Biochemist: The target is ferrous iron transport protein A from Eubacteriales, with this sequence: MNELIRLCDLQINKTAVVAEFCAGKMTQRINDLGIVEGSEITPVFIAPFGDPVAYSVKHTLIALRRKDSRLILVRCEDDI

The starting antibody Fv, numbered sequentially along its heavy (HC) and light (LC) chains, is: VH: EVQLVESGGGLVQPGGSLRLSCAASGFTISSFYMHWVRQAPGKGLEWVASIHSGSGDISYADSVKGRFTISADTSKNTAYLQMNSLRAEDTAVYYCARIMNFTGPSEEDKKLYWGQGTLVTVSS VL: DIQMTQSPSSLSASVGDRVTITCRASQSIGNFLAWYQQKPGKAPKLLIYSASTLDSGVPSRFSGSRSGTDFTLTISSLQPEDFATYYCQQSYDTPYTFGQGTKVEIK

Structural biologist: All the structures and binding effects here come from computation rather than measurement.

Biochemist: What does the first step, HC Phe102Met, do?

Structural biologist: This CDR-H3 phenylalanine rests against target Phe45, Ala47 and Ala54. Predicted binding is about the same, so the starting design stays. Methionine keeps only the Phe45 contact, but HC Met100 now reaches that ring too, perhaps compensating.

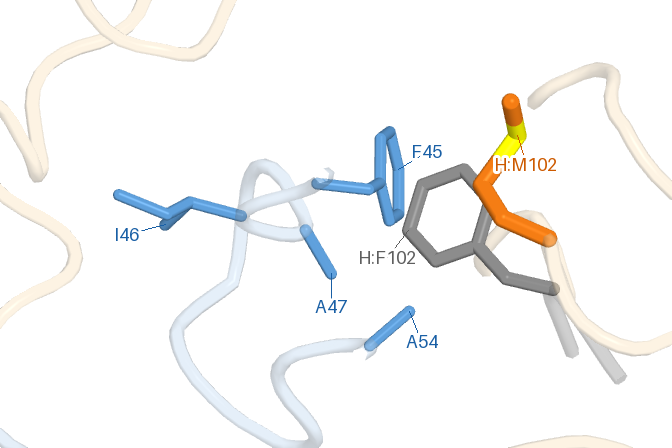
HC Phe102Met beside target Phe45, Ala47 and Ala54, with the old side chain gray, the new one orange and target residues blue. Dashes in these pictures mark polar contacts in a single prediction; a bond that most other predictions lack is treated as absent in the text.

Biochemist: What about HC Tyr33Glu/LC Tyr92Trp?

Structural biologist: HC Tyr33 touches target Asp51, Pro52 and Arg65, while LC Tyr92 hydrogen-bonds to target Asp9 and Arg66. The pair comes out level in the prediction and is dropped. Glutamate forms a salt bridge with Arg65 but sits near the like-charged Asp51, and tryptophan loses the Asp9 bond, so gains and losses may cancel.

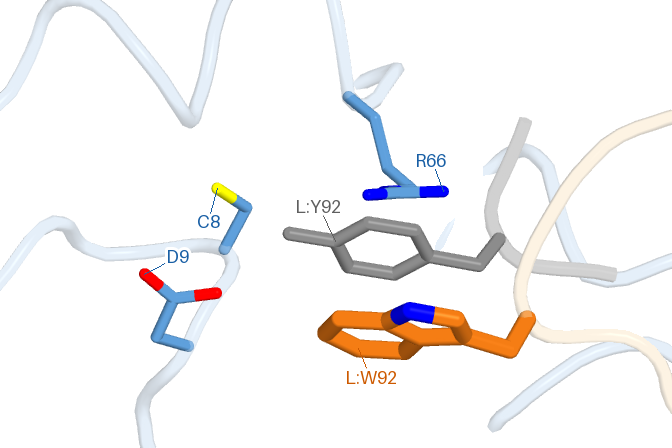
LC Tyr92Trp with target Cys8, Asp9 and Arg66.

Biochemist: And HC Phe102Tyr?

Structural biologist: That adds a hydroxyl to the ring lying against target Phe45, Ala47 and Ala54. The predicted effect is neutral, and phenylalanine stays. Tyrosine touches only Phe45, suggesting that the alanine contacts are dispensable here.

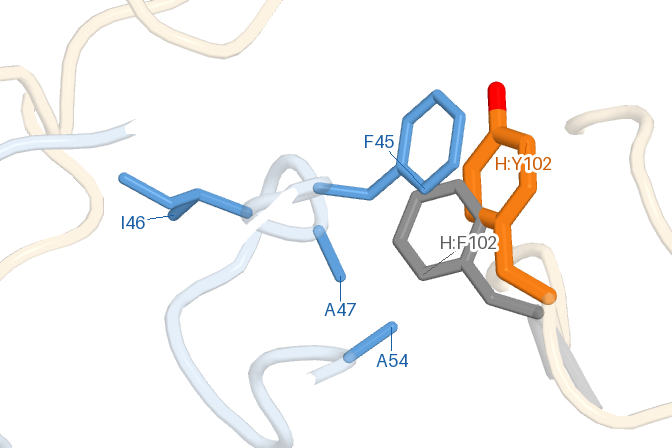
HC Phe102Tyr with target Phe45, Ala47 and Ala54.

Biochemist: How does HC Thr103Tyr/LC Ser91Asp fare?

Structural biologist: HC Thr103 meets target Leu61, Ile62 and Ala63. LC Ser91 lies against target Pro48 and Phe49, with a backbone hydrogen bond to Gly50. The variant is predicted to bind more weakly and is discarded. No reliable pose emerges. Burying a charge beside nonpolar residues could be costly, but so could tyrosine's bulk.

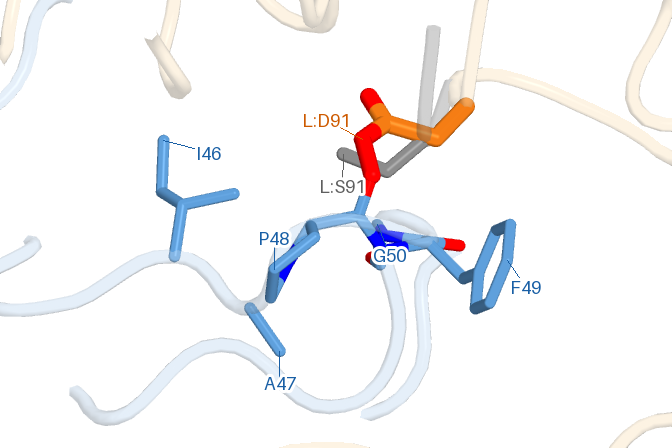
LC Ser91Asp with target Pro48, Phe49 and Gly50.

Biochemist: What happens with HC Tyr33Asp/HC Asp57Gly?

Structural biologist: The tyrosine contacts target Asp51, Pro52 and Arg65, and HC Asp57, in CDR-H2, forms salt bridges with target Arg65 and Lys67. This variant is predicted to bind far more tightly and becomes the best design so far. HC Asp33 now pairs with Arg65, while glycine makes no lasting contact. HC His52 and Ser53 gain hydrogen bonds to that arginine, though LC Tyr96 loses its bond to the target Phe49 backbone. A short acid and a more flexible loop may seat Arg65 better, but neither substitution can be credited alone.

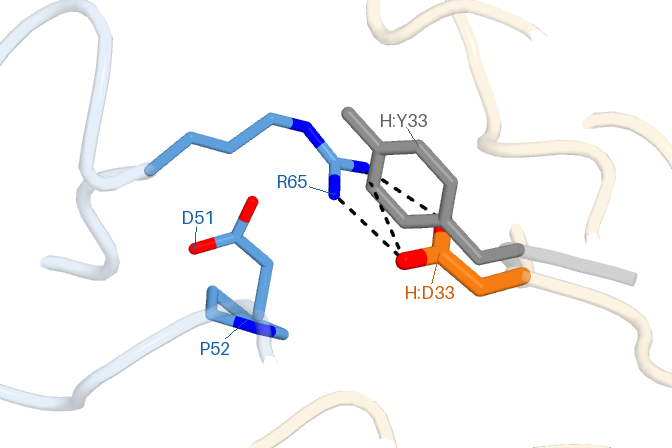
HC Tyr33Asp with target Asp51, Pro52 and Arg65.

Biochemist: On that background, what does LC Tyr49Trp/LC Ser50Glu do?

Structural biologist: The framework tyrosine touches target Phe45 and Pro48, and the CDR-L2 serine hydrogen-bonds to the target Ile46 backbone. The predicted effect is strongly negative, so neither is kept. Both new side chains contact Phe45 and Ile46, and the backbone bond survives, but Pro48 loses contact with LC positions 49 and 34. The larger residues may push this target segment out of place.

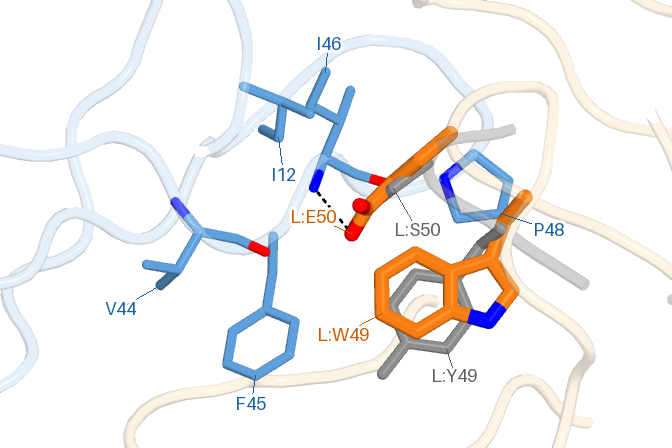
LC Tyr49Trp/LC Ser50Glu with target Phe45, Ile46 and Pro48.

Biochemist: And LC Phe32Tyr/LC Tyr96Glu?

Structural biologist: LC Phe32 sits against target Ile46, Val53 and Arg66, and LC Tyr96 against target Phe49 and Gly50. The pair comes out ahead in the prediction and is carried forward. The new tyrosine hydrogen-bonds to the target Cys8 backbone, while glutamate still touches Phe49. Nearby, LC Ser91 gains a bond to Arg66 but leaves target Pro48. The added hydroxyl plausibly helps, although this step cannot separate the two substitutions.

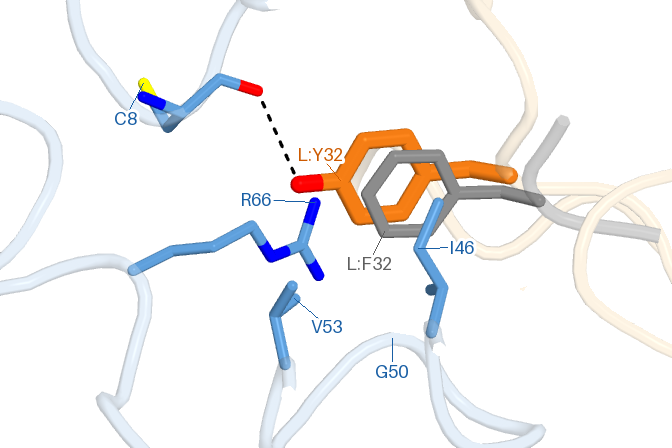
LC Phe32Tyr with target Cys8, Ile46, Val53 and Arg66.

Biochemist: What comes of HC Phe102Pro/LC Tyr92Phe?

Structural biologist: HC Phe102 now spans target Phe45, Ile46, Ala47, Pro52 and Ala54, and LC Tyr92 bonds to target Asp9 and Arg66. Predicted binding is far weaker, and the pair is rejected. Without a dependable pose, I can only suggest that proline distorts CDR-H3 and shrinks its nonpolar surface, while removing the hydroxyl sacrifices the Asp9 bond.

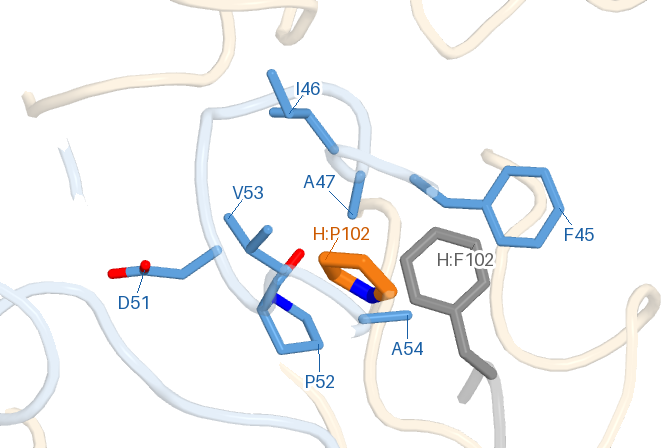
HC Phe102Pro overlaid on the earlier design's pose, with target Phe45, Ala47, Pro52 and Ala54.

Biochemist: What about LC Ser50Leu alone?

Structural biologist: Serine hydrogen-bonds to the target Ile46 backbone. Leucine comes out far behind in the prediction, so serine stays. The complex cannot be modelled with confidence, but leucine's side chain cannot make that bond and probably needs more room than is available.

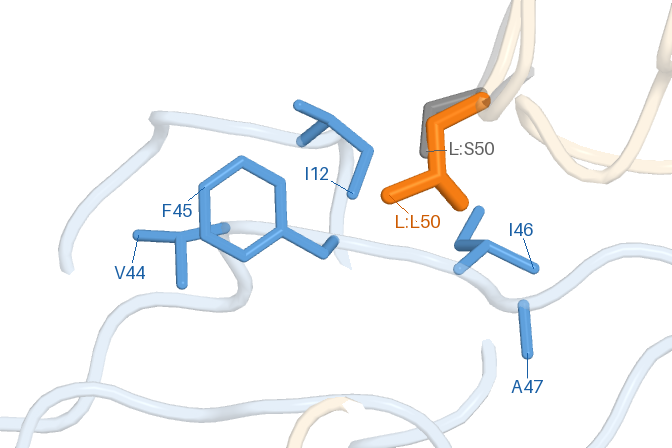
LC Ser50Leu placed on the earlier design's pose, near target Ile12, Phe45 and Ile46.

Biochemist: And HC Ser31Asn?

Structural biologist: This CDR-H1 serine has no persistent contact with the target. Predicted binding is essentially unchanged, and the substitution is left out. Asparagine finds no partner either, which probably explains it.

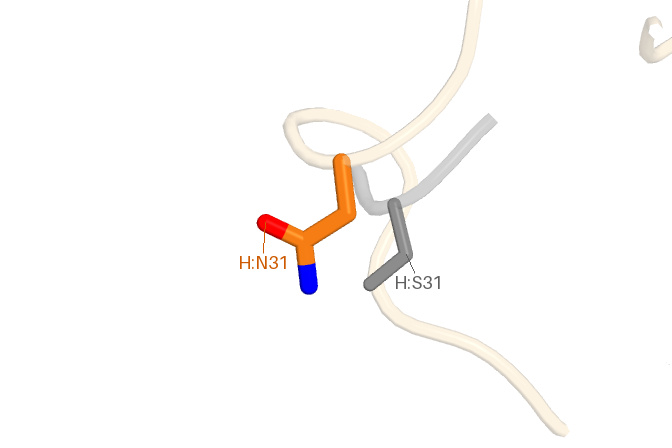
HC Ser31Asn, with no target residue near enough to draw.

Biochemist: How does HC Phe102Ile/LC Ser50Tyr do?

Structural biologist: It replaces both the ring covering the patch around target Phe45 and the serine bonded to target Ile46. The predicted effect is large and negative, so both originals remain. The binding geometry is uncertain. Crowding at LC position 50 would fit the leucine result, though isoleucine may contribute.

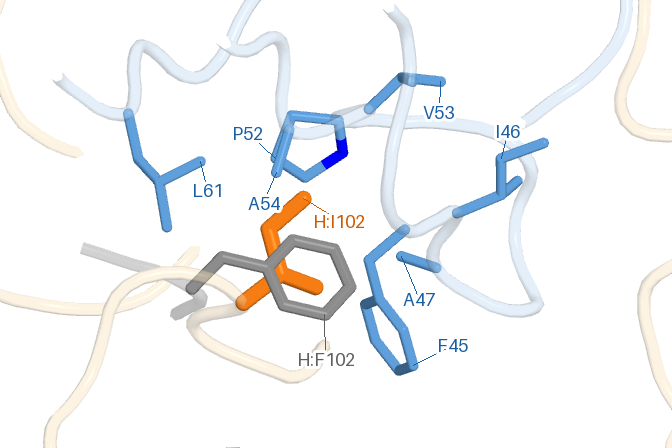
HC Phe102Ile with target Phe45, Ala47, Pro52 and Ala54.

Biochemist: What does HC His52Glu/HC Thr103Trp change?

Structural biologist: The histidine leans on target Arg65, while the threonine only grazes target Leu61, Ile62 and Ala63. The prediction is about even, and the pair is not adopted. Glutamate forms salt bridges with target Arg65 and Lys67, and tryptophan reaches target Pro52 and Ala63. Repulsion between that glutamate and target Asp51 may offset these gains.

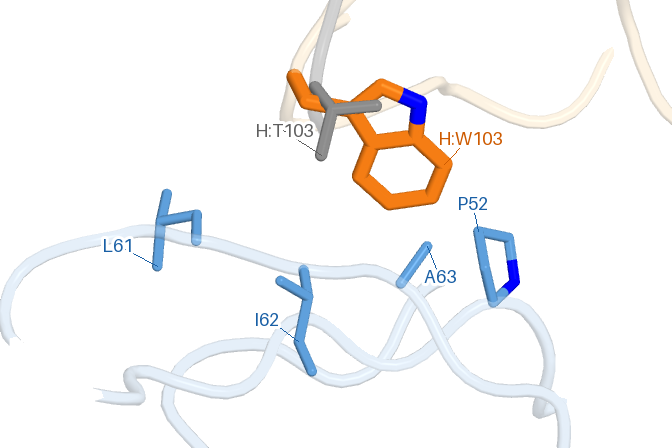
HC Thr103Trp with target Pro52, Leu61, Ile62 and Ala63.

Biochemist: And LC Asn31Asp?

Structural biologist: This CDR-L1 asparagine touches target Ile12 and hydrogen-bonds to its backbone. With aspartate, the design is predicted to bind more tightly and becomes the best design so far. The contacts are the same, so they don't explain the gain. A charged carboxylate might simply accept the hydrogen bond more strongly.

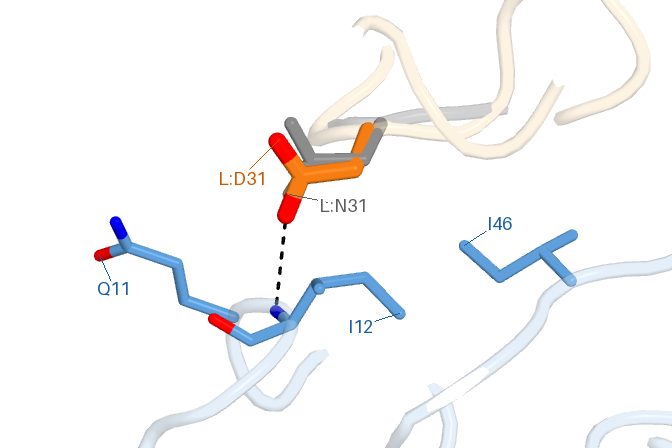
LC Asn31Asp with target Gln11, Ile12 and Ile46.

Biochemist: What happens with LC Gln89Lys?

Structural biologist: This CDR-L3 glutamine lines the pocket between the two chains that holds target Phe49. The variant is predicted to bind much more weakly and is set aside. It yields no trustworthy pose, but a positive charge is probably hard to bury in that largely nonpolar pocket.

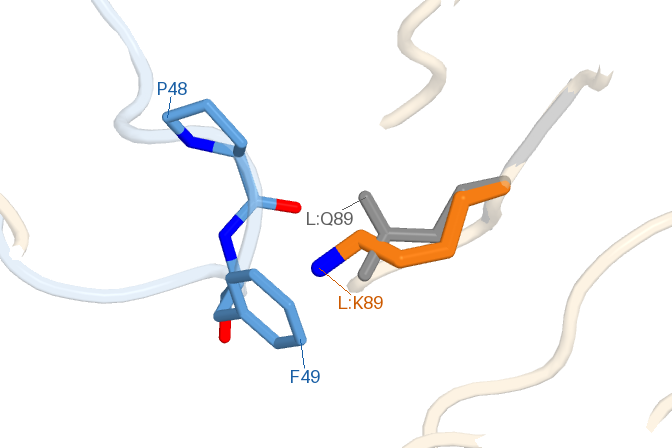
LC Gln89Lys superimposed on the earlier design's pose, with target Pro48 and Phe49.

Biochemist: How about LC Ala34Glu/LC Ser50Phe?

Structural biologist: The alanine has no stable target contact, while the serine touches target Ile12 and retains its bond to target Ile46. The pair falls far behind in the prediction and is dropped. Its placement is unresolved. Phenylalanine may crowd the serine's site, and glutamate could bring an unpaired charge near target Pro48.

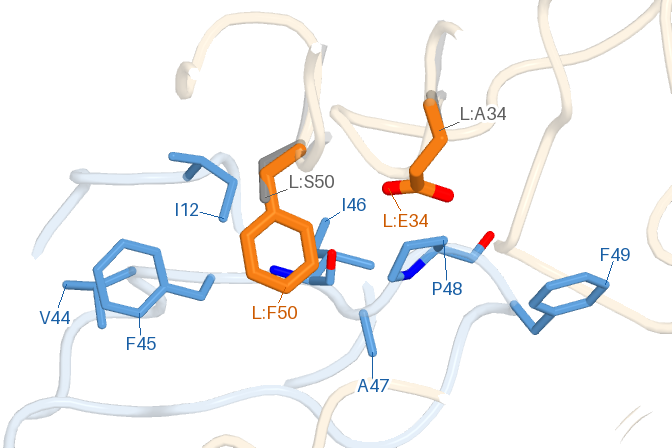
LC Ala34Glu/LC Ser50Phe overlaid on the earlier design's pose, with target Ile12, Ile46, Pro48 and Phe49.

Biochemist: And LC Tyr49Leu/LC Ser91Ala?

Structural biologist: The tyrosine contacts target Phe45 and Pro48. The serine touches target Phe49 and bonds to Gly50 and Arg66. Predicted binding hardly moves, so neither substitution is kept. Leucine loses Pro48 and alanine loses the Gly50 bond, but their other contacts persist and LC Ser50 settles against target Ile46, which may be enough.

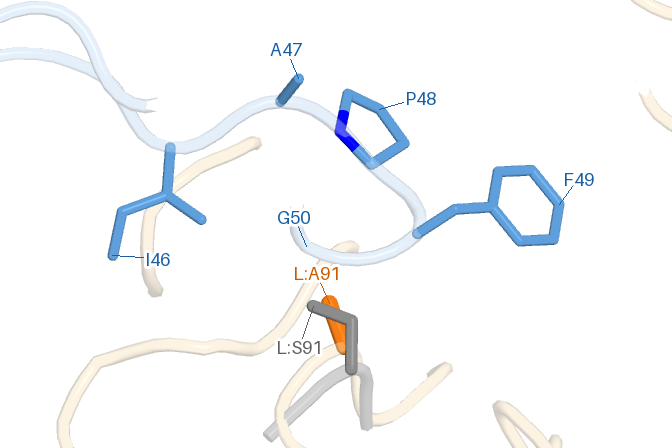
LC Ser91Ala with target Pro48, Phe49 and Gly50.

Biochemist: Which design is best overall?

Structural biologist: The one carrying HC Tyr33Asp/HC Asp57Gly/LC Asn31Asp/LC Phe32Tyr/LC Tyr96Glu. It is predicted to bind far more tightly than the start, with a confidently modelled interface. Its sequence is: VH: EVQLVESGGGLVQPGGSLRLSCAASGFTISSFDMHWVRQAPGKGLEWVASIHSGSGGISYADSVKGRFTISADTSKNTAYLQMNSLRAEDTAVYYCARIMNFTGPSEEDKKLYWGQGTLVTVSS VL: DIQMTQSPSSLSASVGDRVTITCRASQSIGDYLAWYQQKPGKAPKLLIYSASTLDSGVPSRFSGSRSGTDFTLTISSLQPEDFATYYCQQSYDTPETFGQGTKVEIK

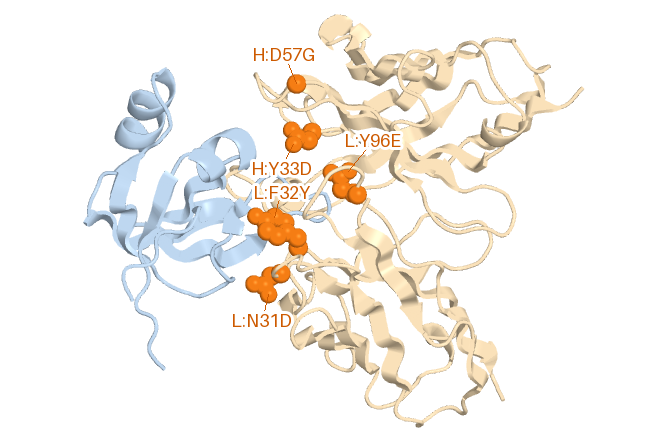
The whole final complex, with the target pale blue, the binder pale orange and side chains that differ from the start as orange spheres.

Biochemist: So what does this target want from a binder?

Structural biologist: The predictions favor a largely nonpolar pocket for target Phe49, lined by HC His35, Val37, Trp47 and Ile99 together with a neutral LC Gln89. HC Met100, HC Leu112 and LC Leu46 cover target Pro48. A sizeable hydrophobic side chain at HC position 102 meets target Phe45, with phenylalanine, methionine and tyrosine performing alike in the starting design.

Around that core, they favor well-placed polar groups: HC Asp33 for target Arg65, accompanied by HC Gly57; LC Tyr32 for the target Cys8 backbone, accompanied by LC Glu96; and LC Asp31 for the target Ile12 backbone. LC position 50 is best left as a small serine, since every variant with a larger residue there falls far behind.

They argue against lysine at LC position 89 and, less certainly because the substitutions come in pairs, against acids at LC positions 34 and 91 or proline at HC position 102. Extra salt bridges alone do not guarantee tighter predicted binding, particularly when the new acid sits close to target Asp51.